Mutations in a nanobody modelled against a DUF6916 domain-containing protein

The nanobody covers a surface of the target, a DUF6916 domain-containing protein from Rhodothermales, that is formed by β-strands and their adjoining loops and mixes hydrophobic with charged side chains. All structures and effects described here are computed predictions, not measurements.

Target sequence: MSTLSKREHFEGKEGMTLKVHLDEQTTAELTQIDYNDKSNEQVDGFSAVFEGPVDQAFDQDLHRVEHPDAGPGELFLVPVVGGDPQKRHYELTVANLKDKPPGGDTKGE

Starting nanobody: QVQLQESGGGLVQAGGSLRLSCTTSGLTSRIAIYSWFRQAPGEEREFVGAINLNIGSTDYADSVKGRFTISRDNAKNTFYLQMNSLKTEDTAVYYCAAVVDPIFPGAPFKIYWGQGTQVTVSS

Residues are numbered sequentially along each chain, not by an antibody scheme. All mutations are in the binder, and each variant is compared with the template, the best design up to that point.

(1) The L53F/N54D variant shows reduced predicted binding. In CDR2 of the template, Leu53 grazes target Phe76, while Asn54 lies against target Thr93 and Val94 and hydrogen-bonds to the backbone of Thr93 and Ala95. Aspartate lacks the amide donor and may suit this backbone poorly, but the variant's pose is uncertain and either mutation could be responsible.

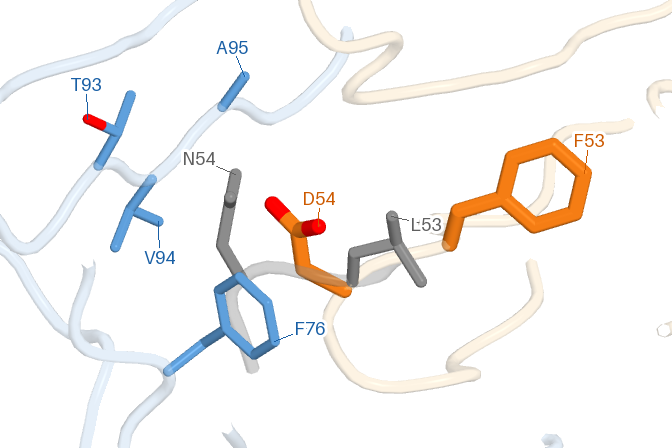
L53F and N54D beside target Phe76, Thr93, Val94 and Ala95, with old side chains in gray, new ones in orange and target residues in blue. Throughout, dashed lines are the polar contacts of just the one model drawn; only those that persist from model to model count as bonds in the text.

(2) T58I with K110S produces roughly equivalent predicted binding, and the template stays. Binder Thr58 in CDR2 has no lasting contact, and Lys110 in CDR3 only brushes target Asn40. There is probably little to lose at either position, although the variant cannot be placed reliably.

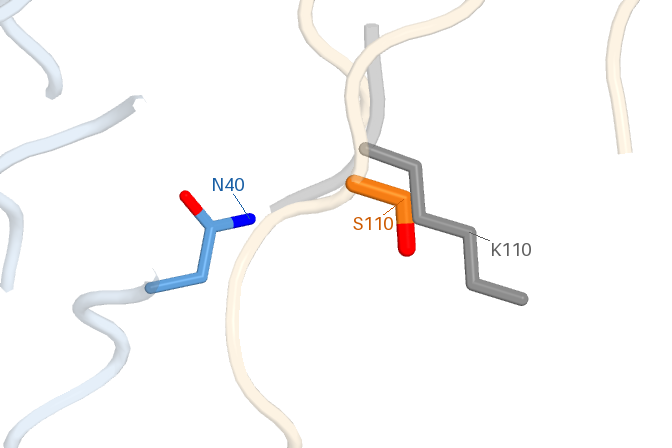
K110S beside target Asn40.

(3) On this prediction, D101W with I111H would make binding weaker. In CDR3, Asp101 forms a salt bridge with target Lys38 while lying near the like-charged target Glu91, and Ile111 rests on target Gln42. Tryptophan removes the repulsion but also the bridge, and histidine makes position 111 more polar. With no dependable pose, the cause remains open.

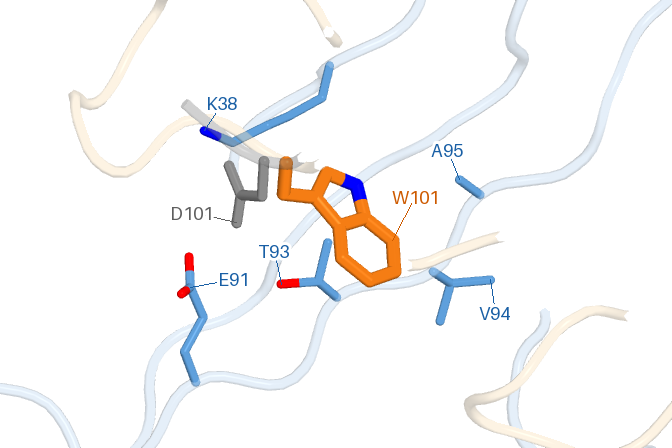
D101W with target Lys38, Glu91 and Thr93 to Ala95.

(4) Under D101Q and G106D, modelled binding is worse. Glutamine gives up the salt bridge from binder Asp101 to target Lys38. Aspartate adds bulk and charge at CDR3 Gly106, which just reaches the same lysine, and may restrict the loop. The pose is again too uncertain to separate these effects.

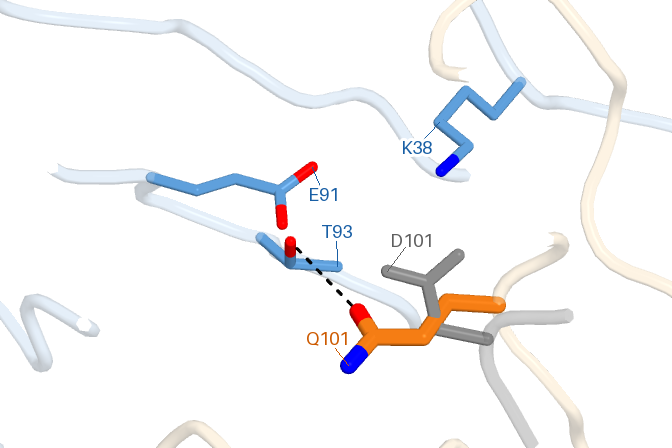
D101Q with target Lys38, Glu91 and Thr93.

(5) With N54S, the predicted interaction is greatly reinforced, and this variant becomes the template. Binder Ser54 keeps the packing on target Val94 and the hydrogen bond to the Ala95 backbone, but drops asparagine's contacts with Thr93. Lost contacts do not explain a gain; possibly the smaller donor fits more comfortably against the strand.

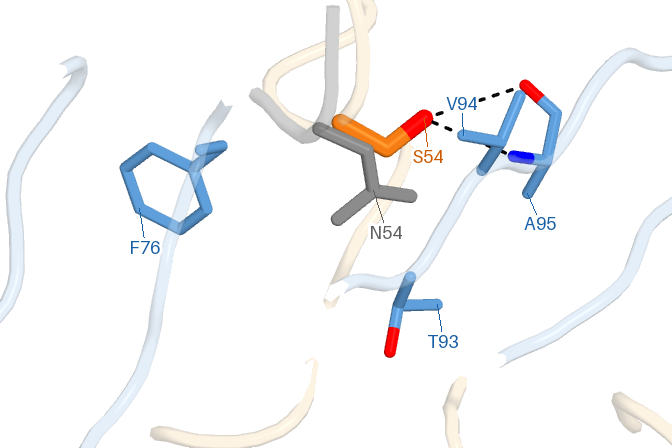
N54S with target Phe76, Thr93, Val94 and Ala95.

(6) The N52L/F109Q variant shows greatly reduced predicted binding and has no reliable pose. In the template, CDR2 Asn52 hydrogen-bonds to the backbone of target Ala95. CDR3 Phe109 packs against target Lys38, Val43, Gly45 and Thr93 to Ala95, and its main chain bonds to Lys38 and Asn40. Leucine cannot supply asparagine's bond, and glutamine lacks the broad hydrophobic ring, so both may contribute.

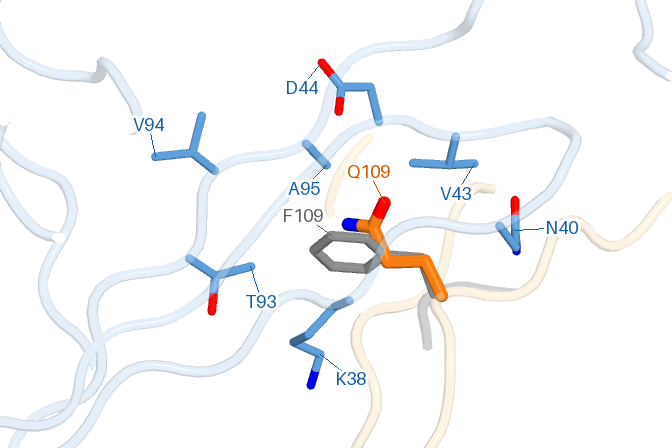
F109Q, laid onto the template's pose, with target Lys38, Val43 and Thr93 to Ala95.

(7) I33M with N52I, compared with the template, produces much looser predicted binding. Binder Ile33 in CDR1 sits on target Ala95, Asn96 and Leu97, where a longer, unbranched methionine may fit less well. Binder position 52 again loses its side-chain donor for the Ala95 backbone. That shared loss suggests Asn52 matters, although it is never changed alone and this pose is also doubtful.

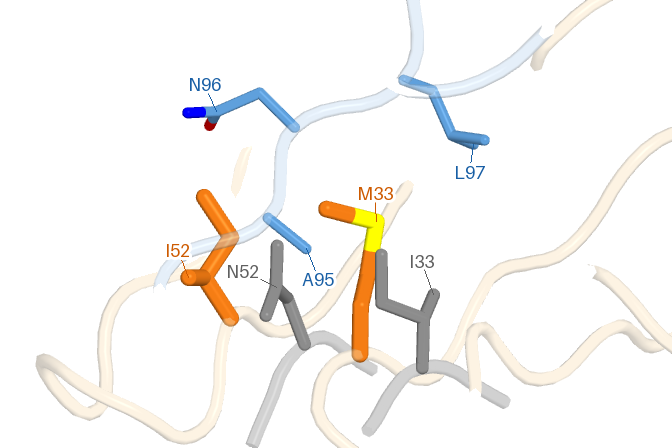
I33M and N52I with target Ala95, Asn96 and Leu97.

(8) On this prediction, A32Y with K110N would leave binding about the same, so neither is kept. CDR1 Ala32 scarcely reaches target Ala95, whereas tyrosine packs on target Phe76 and Thr93. Binder Asn110 brushes target Asn40 just as lysine does. The added packing brings no net benefit, for reasons the contacts do not reveal.

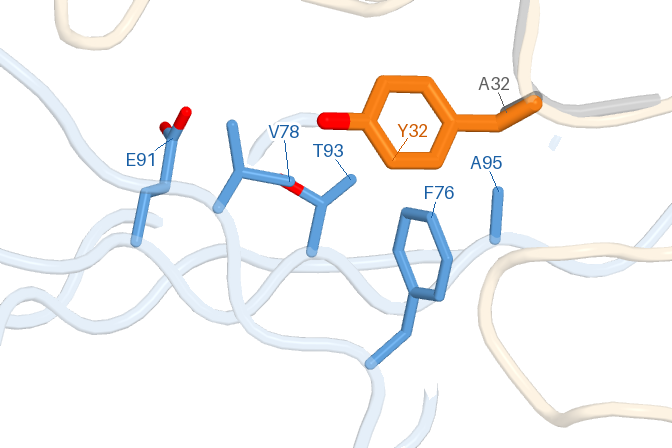
A32Y with target Phe76, Val78, Glu91, Thr93 and Ala95.

(9) Under V99M, modelled binding is far worse. Both side chains at this CDR3 position pack on target Val43 and Leu97, but binder Ile33 loses its contact with target Asn96. That small change hardly accounts for so large an effect. A plausible inference is that the space suits compact valine and that methionine disturbs its neighbours.

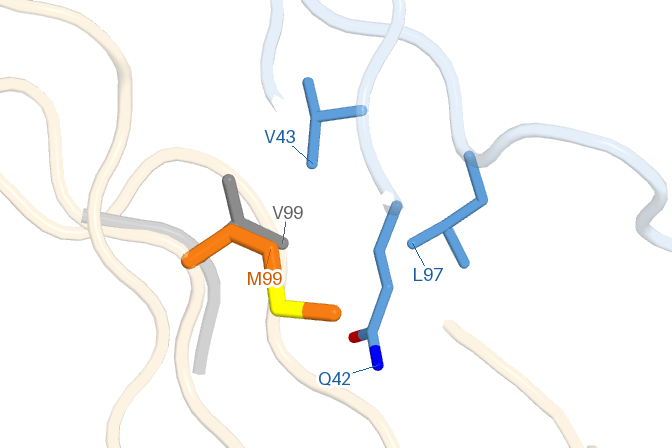
V99M with target Gln42, Val43 and Leu97.

(10) With L53G, the predicted interaction is undermined. Glycine loses leucine's light touch on target Phe76, and the pose shifts. Binder Ser54 and Ile55 now meet Phe76, and Pro108 meets target Lys38. However, three binder–target contacts disappear: the Arg30–Glu91 salt bridge, the Asn52–Ala95 hydrogen bond and the Ser54–Val94 packing. Leucine may therefore help hold CDR2 in position.

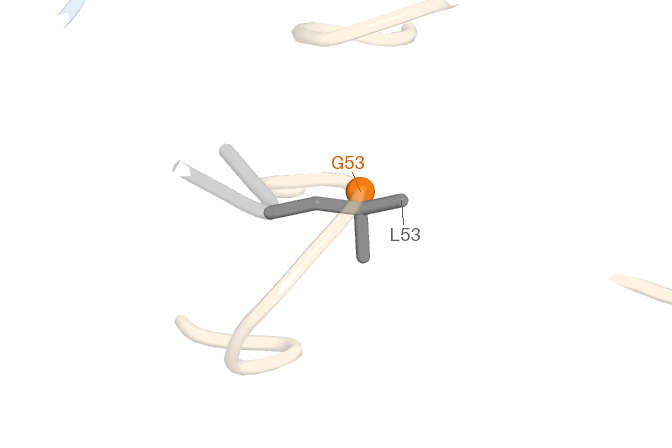
L53G, with the template laid onto the new pose and no target residue near enough to draw.

(11) The P108V/F109Y variant shows greatly reduced predicted binding. In CDR3, Val108 packs on target Lys38, Ser39 and Asn40, which proline only skims. Tyr109 keeps the phenylalanine's contacts and adds a hydrogen bond to the backbone of target Val94. These gains leave the result unexplained, though removing proline may cost the loop some rigidity.

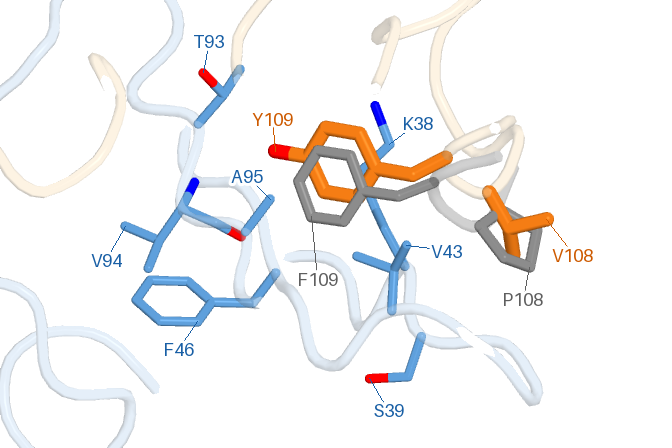
P108V and F109Y with target Lys38, Ser39, Val43, Phe46 and Val94.

(12) D101N with P105R produces tighter predicted binding, and both enter the template. Binder Asn101 trades the salt bridge and nearby repulsion for hydrogen bonds to both target Lys38 and Glu91, while keeping contact with Thr93. An amide can donate and accept, which suits a site between opposite charges. In CDR3, Pro105 has no stable contact, whereas Arg105 forms a salt bridge with target Asp34 and packs on Asp34 and Val49. Binder Ile111 also gains target Val43, and framework Phe37 leaves target Leu97. Either mutation could drive the gain.

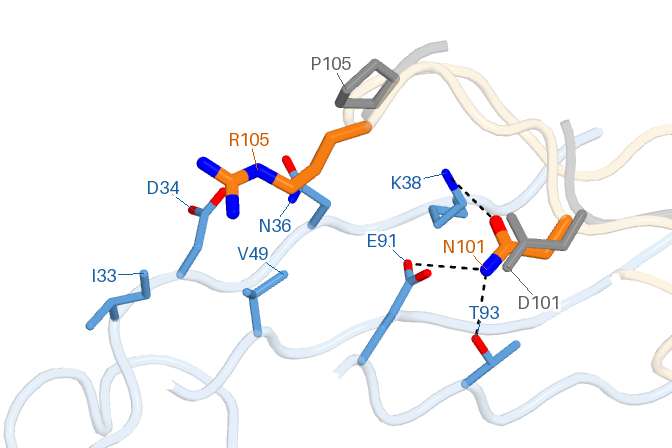
D101N and P105R with target Asp34, Lys38, Val49, Glu91 and Thr93.

(13) On this prediction, A107S with F109G would make binding much weaker. Binder Ala107 bonds to target Lys38 through its main chain, which serine could in principle still do. Glycine removes the whole ring that binder Phe109 sets against target Val43, Gly45 and Thr93 to Ala95. This is the likelier cause, but no trustworthy pose confirms it.

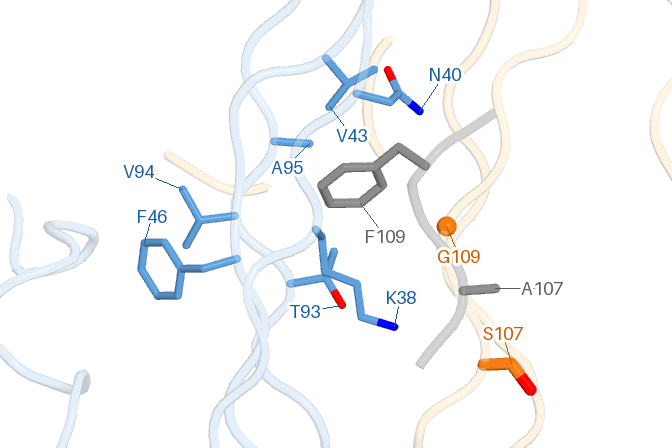
A107S and F109G with target Lys38, Asn40, Val43 and Thr93 to Ala95.

(14) Under F109Y and I111M, modelled binding is better, and both are carried forward. Binder Tyr109 preserves the ring's packing and adds hydrogen bonds to the backbone of target Phe46 and Val94. Met111 stays on target Gln42 and exchanges Val43 for Leu97, while binder Asn101 loses target Thr93. Tyrosine is evidently tolerated, which casts suspicion on P108V in variant 11, although the templates differ.

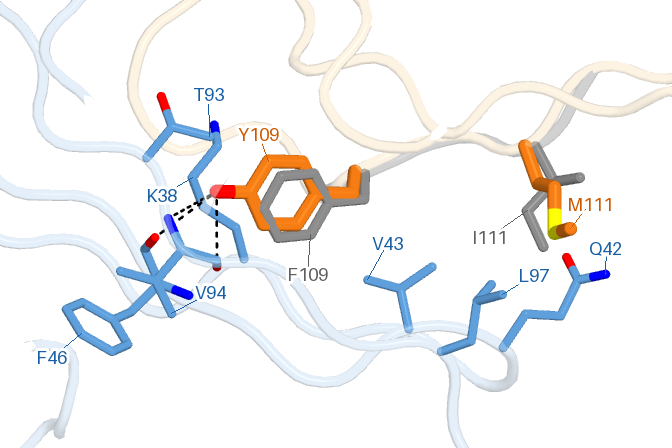
F109Y and I111M with target Gln42, Val43, Phe46, Val94 and Leu97.

(15) With I55T and N101D, the predicted interaction is severely undermined. CDR2 Ile55 lightly touches target Ser2, Ser5 and Val94 to Asn96, whereas threonine holds no contact. Binder Asp101 regains the salt bridge to target Lys38 but again faces the negative Glu91. The binder's Arg30, Leu53 and Ser54 also lose target Glu91, Phe76 and Val94, respectively. Repulsion and a loosened CDR2 may both contribute.

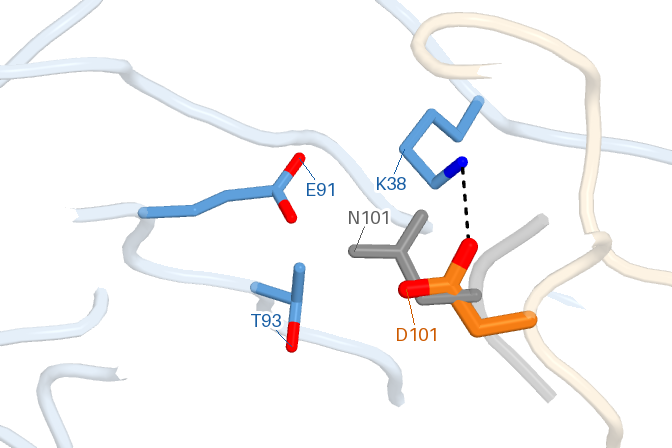
N101D with target Lys38, Glu91 and Thr93.

(16) The L53D/R105T variant shows greatly reduced predicted binding. Binder Leu53 packs on target Phe76 in this template, and aspartate, a poor partner for an aromatic face, loses that contact. Binder Thr105 bonds to target Lys38 through its main chain but no longer reaches Asp34 or Val49. Binder Arg30 and Asn101 lose their bonds to target Glu91, and Tyr109 its bond to target Phe46, suggesting a wider disturbance.

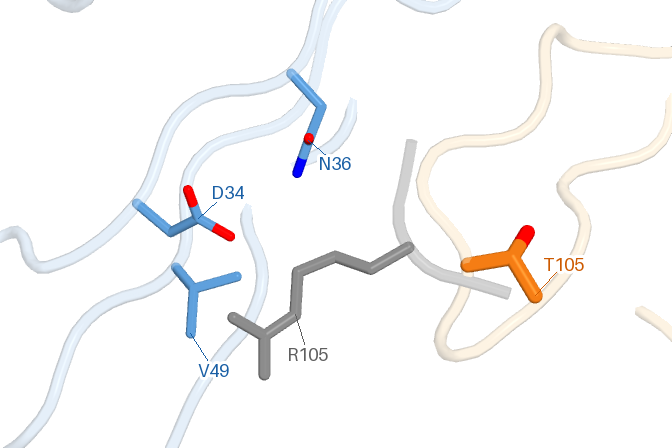
R105T with target Asp34, Asn36 and Val49.

(17) A32L with R105Y produces tighter predicted binding, and both are retained. Binder Leu32 packs on target Phe76 and Thr93, where alanine makes little contact. Tyr105 replaces the salt bridge with hydrogen bonds to target Asp34 and Asn36 and still covers Val49. Binder Tyr109 gains packing on target Phe46, while the bridge from binder Arg30 to target Glu91 is lost. Neither salt bridge thus seems essential, though the two mutations cannot be credited separately.

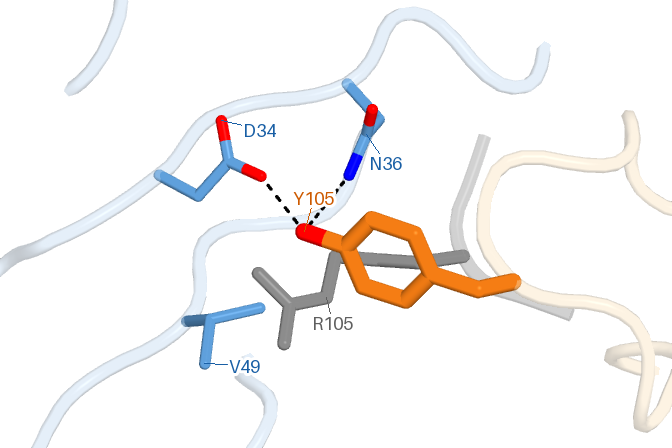
R105Y with target Asp34, Asn36 and Val49.

Variant 17 is the best design overall and carries A32L, N54S, D101N, R105Y, F109Y and I111M. Its interface is modelled with confidence, and its predicted binding is far better than that of the starting nanobody.

Final nanobody: QVQLQESGGGLVQAGGSLRLSCTTSGLTSRILIYSWFRQAPGEEREFVGAINLSIGSTDYADSVKGRFTISRDNAKNTFYLQMNSLKTEDTAVYYCAAVVNPIFYGAPYKMYWGQGTQVTVSS

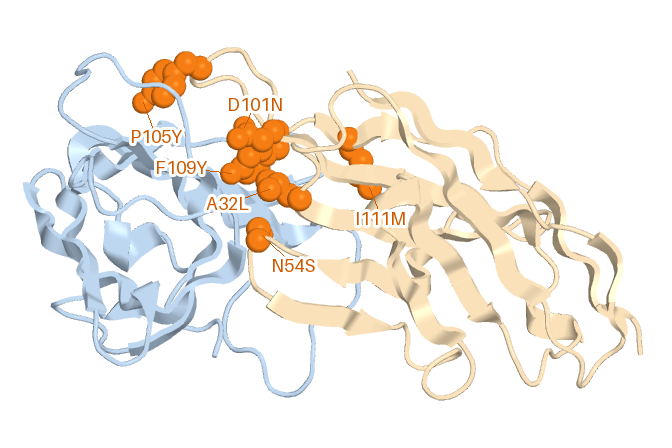
The final complex, with the target in pale blue, the binder in pale orange and side chains that differ from the start as orange spheres.

The predictions favor a binder that combines fitted hydrophobic packing with hydrogen bonds to the target's backbone. At the centre, binder position 109 calls for an aromatic ring against target Val43, Gly45, Val94 and Ala95, and tyrosine there also bonds to the Phe46 and Val94 backbone. Binder Asn52 and a small Ser54 satisfy the backbone of target Ala95. Aliphatic binder residues cover the surrounding surface: Leu32 and Leu53 on target Phe76, Ile33 and Met111 on Leu97, and compact Val99 on Val43.

At the charged sites, the best design uses neutral hydrogen bonding. Binder Asn101 spans target Lys38 and Glu91, where the variants with glutamine or tryptophan fare poorly. Binder position 105 suits a long side chain with a donor, tyrosine or arginine, that reaches target Asp34 across Val49.

In the binder, the predictions argue most directly against methionine at 99 and glycine at 53. On the weaker evidence of paired mutations, they also disfavor removing the ring at 109, replacing Pro108, hydrophobic residues at 52, threonine at 55 or 105, and aspartate at 53, 54 or 101.